The chemical problem at this site on the Mesorhizobium PAS fold-3 domain-containing protein is how to cover a set of β-strands where aromatic and aliphatic side chains lie among polar groups and charges. A binder has to bury the greasy parts without paying too much to strip water from their neighbours. The starting design is a helical minibinder of 75 residues.

Target sequence: MTLAPEHGRSLHMRYPPIDGFWTWDIKRDRVYGDANLSDYFGLTLDEFSHGASLERCMQSIDQDDRSRVRLAIRKAVERRSSFREVYRVRSEKMGLRKILAVGQCYVDGMGEAALYPGWFVDLTNDAACEEQALREIYNHVGQARDIARSIGHDLMSYLLDNIEEEVEQRLDRRLGRRRSS

Starting binder: MSEPEREAEEFARVMKEAFKRNPERVARMLRILRNIIEDEEVKEDIERILSAPEEEQPELLYEFFIRLARKSRER

Predicted starting complex, target first:
Amino acid sequence: MTLAPEHGRSLHMRYPPIDGFWTWDIKRDRVYGDANLSDYFGLTLDEFSHGASLERCMQSIDQDDRSRVRLAIRKAVERRSSFREVYRVRSEKMGLRKILAVGQCYVDGMGEAALYPGWFVDLTNDAACEEQALREIYNHVGQARDIARSIGHDLMSYLLDNIEEEVEQRLDRRLGRRRSS
Amino acid sequence: MSEPEREAEEFARVMKEAFKRNPERVARMLRILRNIIEDEEVKEDIERILSAPEEEQPELLYEFFIRLARKSRER
């Protein structure tokens, strides 16, 4: 068995294949998209051909991510800056998908935000991204457990120990190797 | 390089690679942009990309997004 020389997207000079495109006409509030955007957001190609409102598109974003993404979009438009967010979308065809969405805001000749093209990548089955998330959870739980122990809170310490063990087992299974901690 | 410049560079590079992989898909996006954009100079840039030889289009698209980002930063 040989180890791969590369471990993640940040180590590559190449960019990942994108899964879809959008273009947001900010002034008219019309989002145009391709077939893949249609599939992921659960809107029809006809809707995206004529332009869907941003709020219509937001309805497909998982409820737990919606407020954060709305704020990020508002900030990006207000600041005329880039947008880069990881969030979940849900549709009947695709189910629940985790995506990285990246966009750039462009202004018109008067300096007003006018155009917001972008792309997305499906991260749902990205083993490296999930592994990193599990490691972060492991570290946070460990820190919380140490605090609970330091104040002598036995029940909380016990519960956090069990959560830590569960995360460790998921990491071991994903790595396909011996248990690590 | 500033963080906004790096982000604009990354966006342009992804679009360039996308053009190489699926030229018609990116061309359709460019046509949408041309229809939305009111700036005649930008429209002409898009038309030049769409009319260029296939092998030149990805680099022209890269340069287009870099210029567009610079223009937006300068207002």

All structures and binding outcomes here are computed predictions, and none comes from an assay.

Helix 1 of the binder sets F11 against the target's strands around Q104 and W119, helix 2 runs across target F21, T23, Y32 and L115, and helix 4 covers target Y106. Each round mutates the incumbent, meaning the best design so far.

## Round 1: E38→D

With E38→D, predicted affinity is essentially unchanged. This binder residue, in the loop after helix 2, forms a salt bridge with target R28, and the shorter aspartate keeps it. Either acid appears able to reach, and the starting design remains the incumbent.

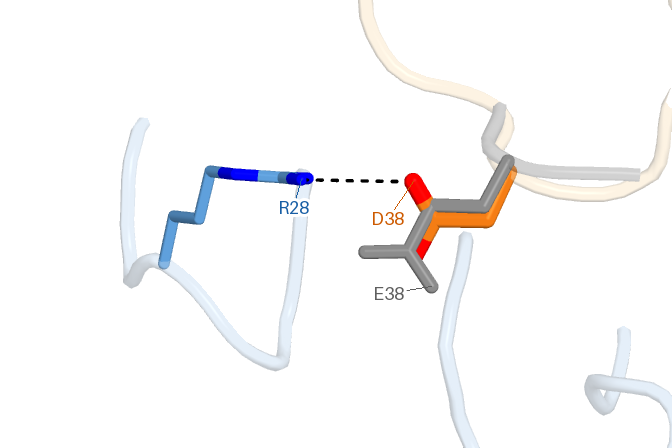
E38→D beside target R28, with the old binder laid onto the new pose, the old side chain in gray, the new one in orange and the target in blue. In every panel, a dashed line is a polar contact in that particular model; the text goes by what most predictions agree on, which may be fewer bonds.

## Round 2: F11→L + E38→I + L68→A

Computed binding goes down sharply with F11→L + E38→I + L68→A, and the set is dropped. The complex cannot be modelled reliably, so only the old contacts offer clues. Binder F11 lies against target V102 to Q104 and P117 to W119, E38 pairs with target R28, and L68 rests on target Y106. Shrinking hydrophobic side chains while removing a charge plausibly weakens several patches at once.

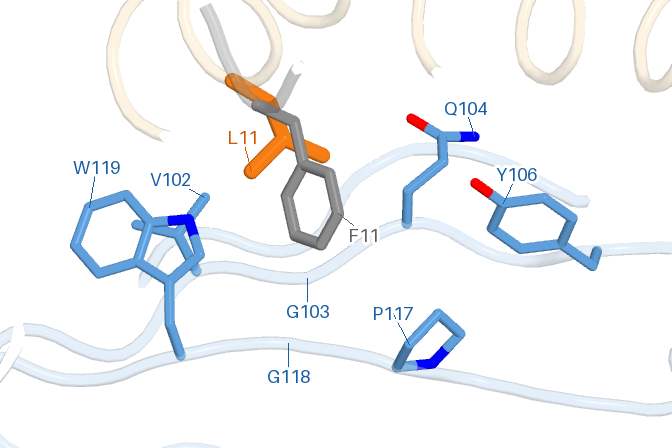
F11→L with target V102, G103, Q104, Y106, P117, G118 and W119.

## Round 3: R25→G

Predicted affinity is higher with R25→G. In helix 2, the arginine lies against target F21, hydrogen-bonds to the backbone of target D19 and forms a salt bridge with target D34. Glycine only grazes F21, while binder R28 gains a hydrogen bond to the backbone of target G33 and binder S72 comes off target Y106.

Perhaps the arginine's interactions do not repay the cost of desolvating and ordering it, or its removal lets the helix settle better. G25 is carried forward.

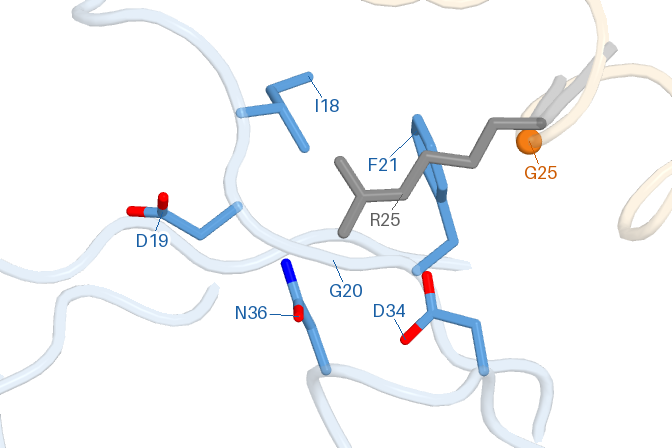
R25→G with target I18, D19, G20, F21, D34 and N36.

## Round 4: M15→L

M15→L leaves computed binding about where it is. Both side chains reach from helix 1 to target F21, suggesting that either hydrophobe can cover the ring. Binder F11 also picks up target V102, and binder R75 bonds to the backbone of target G109, without evident benefit. M15 stays.

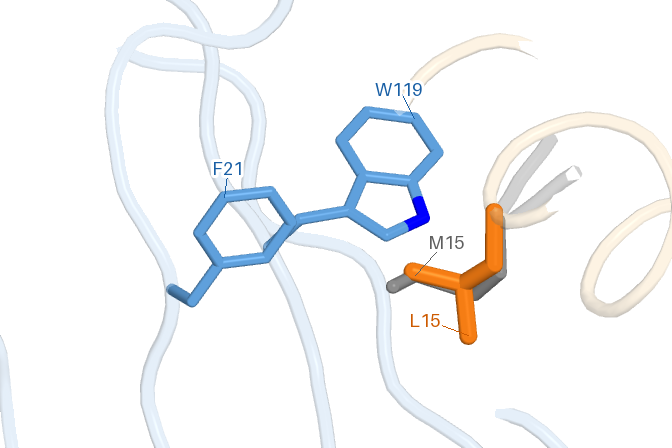
M15→L beside target F21 and W119.

## Round 5: F11→Y + V14→L + R21→V

The helix 1 combination F11→Y + V14→L + R21→V gives far lower predicted affinity and is discarded. No dependable model of the complex emerges. In the incumbent, binder F11 sits on the strands, V14 touches target Y15, I18 and W119, and R21 just brushes target P17. Burying a tyrosine hydroxyl could be costly, and leucine may fit poorly next to it, but these effects cannot be separated.

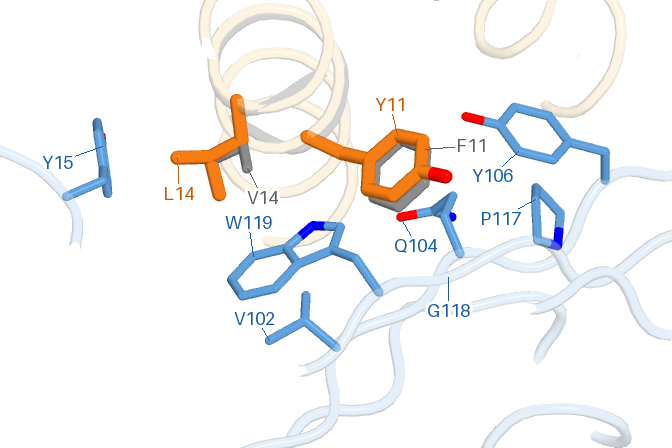
F11→Y + V14→L with target Y15, V102, Q104, Y106, P117, G118 and W119.

## Round 6: I32→R + F65→L + L68→F

Computed binding goes down with I32→R + F65→L + L68→F. On helix 2, arginine keeps isoleucine's contacts with target T23 and Y32, but brings a charge that finds no salt bridge. On helix 4, position 65 nearly loses target Y106, while position 68 still meets it.

Binder F11 also trades target P117 for V102, and binder R28 loses its backbone hydrogen bond. The unpaired charge and thinner cover over Y106 are both plausible causes. The incumbent stands.

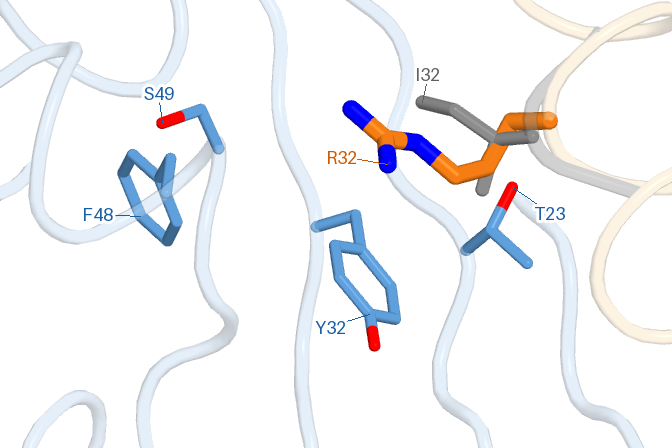
I32→R with target T23, Y32, F48 and S49.

## Round 7: L33→V

Predicted affinity holds steady with L33→V. Leucine at this helix 2 position contacts target T23, whereas valine contacts target L115. One nonpolar contact seems to substitute for another, and L33 is retained.

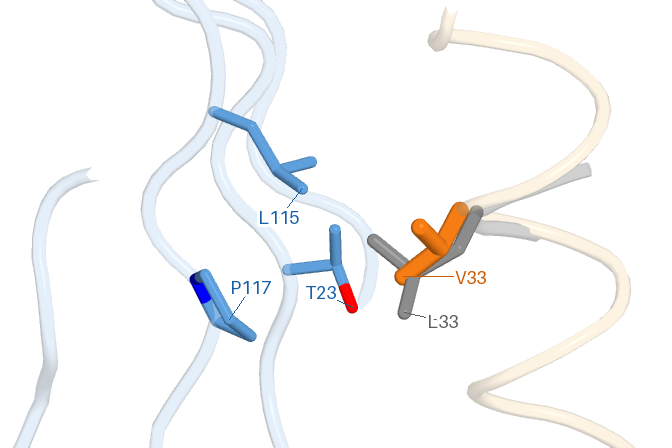
L33→V with target T23, L115 and P117.

## Round 8: E3→R + M29→Q + R75→Q

With E3→R + M29→Q + R75→Q, computed binding goes up. Binder position 3, in helix 1, has no lasting target contact either way. On helix 2, Q29 preserves methionine's contact with target F21 and adds hydrogen bonds to target T23 and the backbone of target W22 and G118. At the binder's C-terminus, Q75 stays against target V107 and G109, gives up a bond to the D108 backbone and reaches G111.

Q29 is the most persuasive explanation, since glutamine is close to methionine in size and its amide can both donate and accept hydrogen bonds. That remains an inference, because it is not tested alone. All three mutations enter the incumbent.

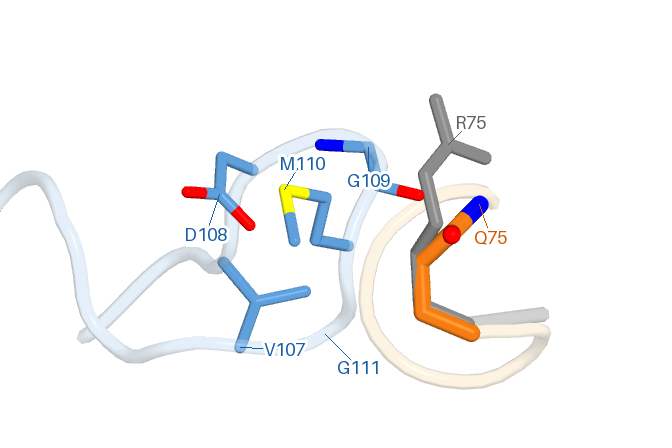
R75→Q with target V107, D108, G109, M110 and G111.

## Round 9: V14→F + I36→K + F65→W

V14→F + I36→K + F65→W makes no clear difference to predicted affinity. Binder F14 extends beyond target W119 to L3, L100 and V102. K36, on helix 2, keeps isoleucine's contacts and forms a salt bridge with target D25, but sits near the positive target R28. Binder W65 meets target P117 instead of Y106.

Among other shifts, binder E10 pairs with target R84, while binder Q29 loses its hydrogen bond to target T23. Gains and losses may cancel, and none of the mutations is kept.

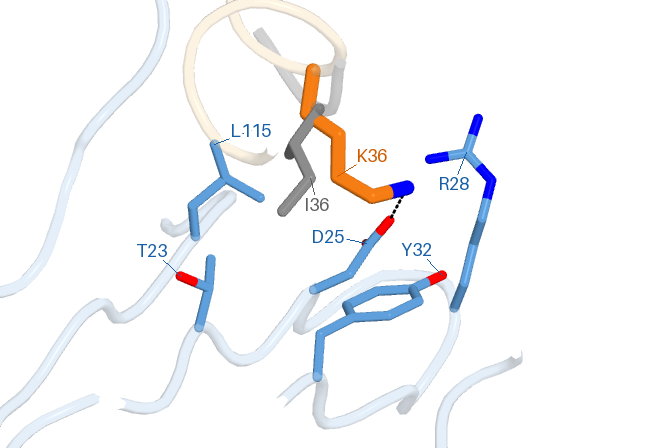
I36→K with target T23, D25, R28, Y32 and L115.

## Round 10: L68→M

Computed binding stays level after L68→M. Methionine covers target Y106 from helix 4 as leucine does, consistent with their similar size and hydrophobicity. Nearby, binder S72 gains contact with target V107 and binder Q75 loses target G109. The incumbent keeps L68.

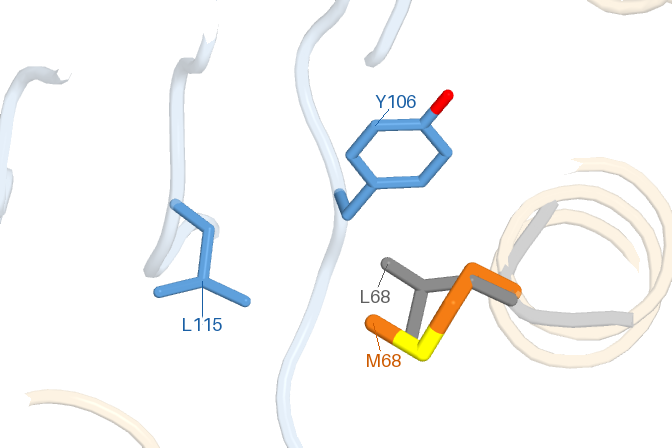
L68→M beside target Y106 and L115, with the old binder laid onto the new pose.

## Round 11: R21→I + G25→D + A69→Q

Predicted affinity is much lower for R21→I + G25→D + A69→Q. Binder position 21 exchanges a hydrogen bond to the backbone of target Y15 for nonpolar contact with P17, and position 69, on helix 4, loses its faint touch on target Y106. The binder's new D25 presses against target D34, acid beside acid. Binder Q29 also loses its bonds to target W22 and T23.

Repulsion that unsettles helix 2 is a reasonable guess, although the other mutations may contribute. The set is rejected.

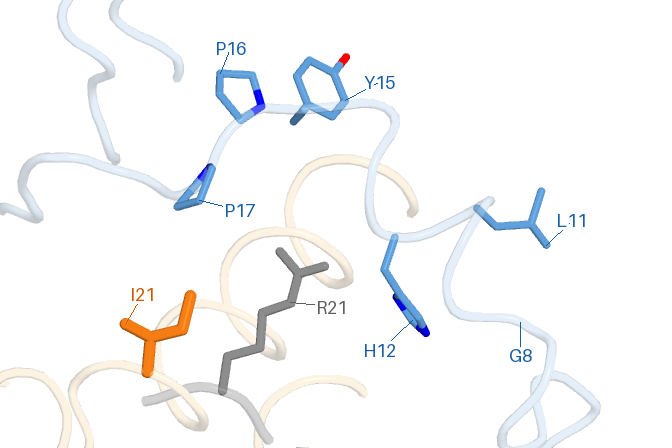
R21→I with target G8, L11, H12, Y15, P16 and P17.

## Round 12: F11→N

On its own, F11→N sends computed binding down. The phenyl ring spans target G103, Q104, P117, G118 and W119, whereas asparagine offers only hydrogen bonding to target Y106. Glycines leave room on a strand's surface, and a flat, nonpolar ring probably fills that space better than a small amide. This fits the earlier losses with leucine and tyrosine, though those involve other mutations too. F11 stays.

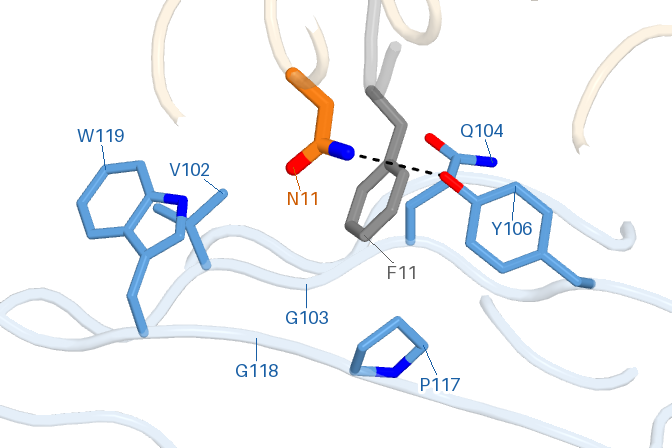
F11→N with target V102, G103, Q104, Y106, P117, G118 and W119.

## Round 13: Q75→Y

There is no appreciable change in predicted affinity with Q75→Y. Tyrosine retains target V107, G109 and G111, adds M110 and hydrogen-bonds to the G109 backbone. Extra contacts between a chain end and a loop may be worth little because both tend to be mobile. Q75 remains.

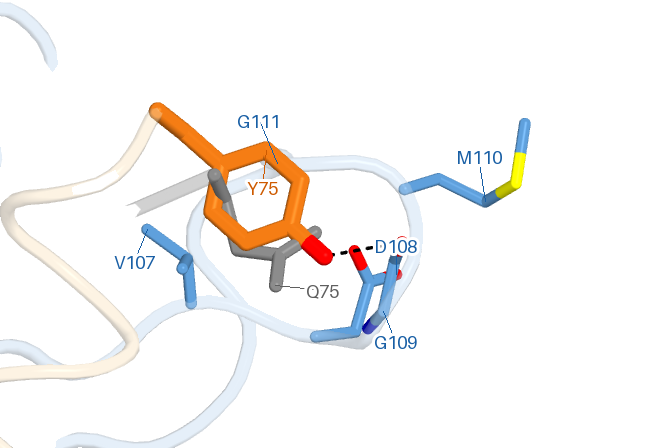
Q75→Y with target V107, D108, G109, M110 and G111.

## Round 14: V14→L

V14→L, now alone, lowers predicted affinity. Valine rests against target W119, while leucine meets target V102 instead. A new salt bridge between binder R21 and target D19 does not make up the difference.

Bulk alone is an unlikely cause, since the larger phenylalanine is tolerated in the round 9 combination. That residue keeps W119, so losing the tryptophan contact is the more consistent explanation. The incumbent keeps V14.

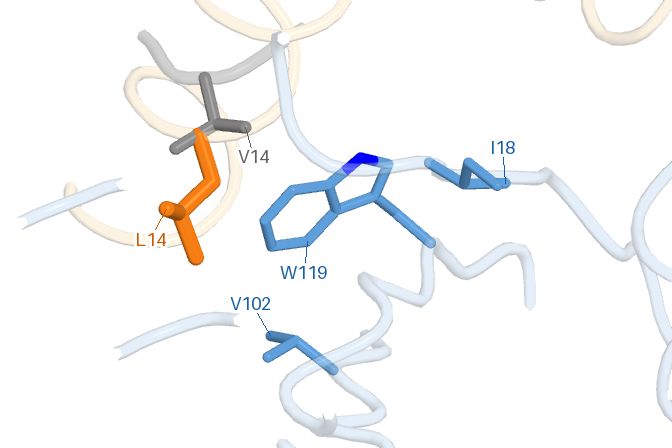
V14→L with target I18, V102 and W119.

## Round 15: E7→R + R21→E + L68→S

Computed binding falls with E7→R + R21→E + L68→S. On helix 1, R7 still touches target S82 but lacks glutamate's hydrogen bond to it, and E21 loses the bond to the target Y15 backbone without finding another partner. Binder S68 remains against target Y106 with less nonpolar surface to offer. Any of these could account for the decline, and none is carried forward.

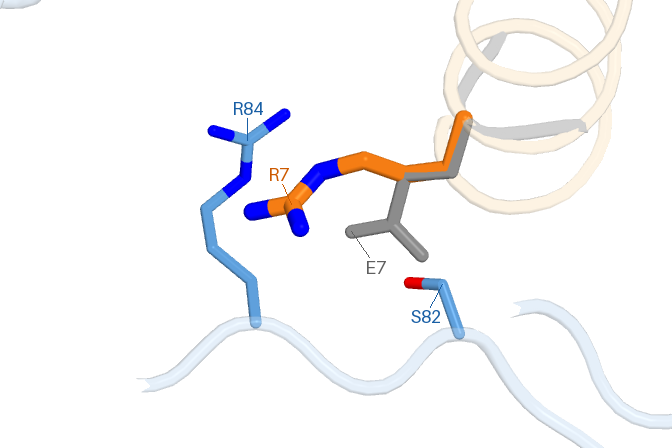
E7→R beside target S82 and R84, with the old binder laid onto the new pose.

## Round 16: R28→H

Predicted affinity is about the same with R28→H. On the binder's helix 2, histidine loses arginine's hydrogen bond to the backbone of target G33 and only skims that residue. Binder R13 and V14 gain contact with target Y15, though R13 also approaches the like-charged target R14. The G33 bond thus looks dispensable, which argues against it as the sole reason for the round 3 gain. The incumbent is unchanged.

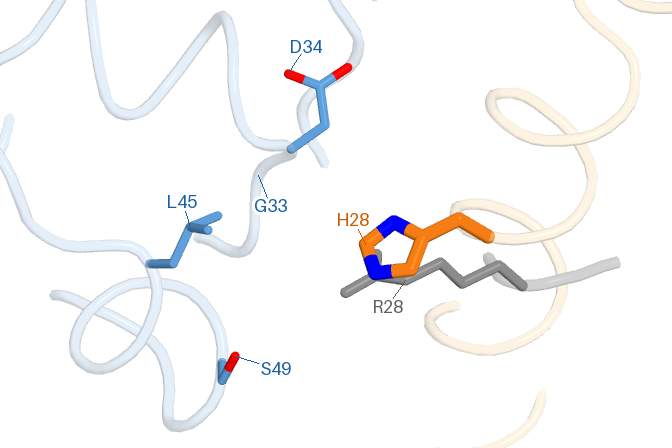
Binder R28→H with target G33, D34, L45 and S49.

## The resulting design and what the target wants

The best design carries E3→R + R25→G + M29→Q + R75→Q. Its predicted affinity is far higher than that of the starting binder, and its interface is modelled with confidence.

Final binder: MSRPEREAEEFARVMKEAFKRNPEGVARQLRILRNIIEDEEVKEDIERILSAPEEEQPELLYEFFIRLARKSREQ

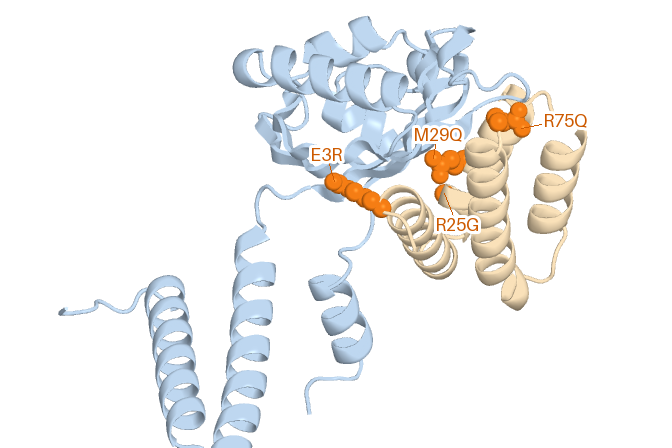
The whole final complex, with the target in pale blue, the binder in pale orange and the side chains that differ from the start as orange spheres.

The predictions favor a broad hydrophobic face with well-placed polar groups. On helix 1, that means phenylalanine at 11 over the target's strand glycines and a side chain at 14 that holds target W119. Binder M15, A18 and V26 surround target F21, while binder I32, L33, I36 and I37 cover the patch around target T23, Y32 and L115. Sizeable hydrophobes at binder 65 and 68 cover target Y106.

Within that face, the predictions favor glycine at binder 25 over either charged residue tried, and probably glutamine at 29 to bond with the target backbone. Conservative swaps at binder 15, 33, 38 and 68 are tolerated, as are histidine at 28 and tyrosine at 75.

The clearest things to avoid are a small polar residue at binder 11 and leucine at 14. With less certainty, because the evidence comes from combined mutations, the predictions also disfavor an acid next to target D34, an unpaired charge at binder 32, reduced cover over target Y106 and loss of the hydrogen bonds from binder E7 and R21.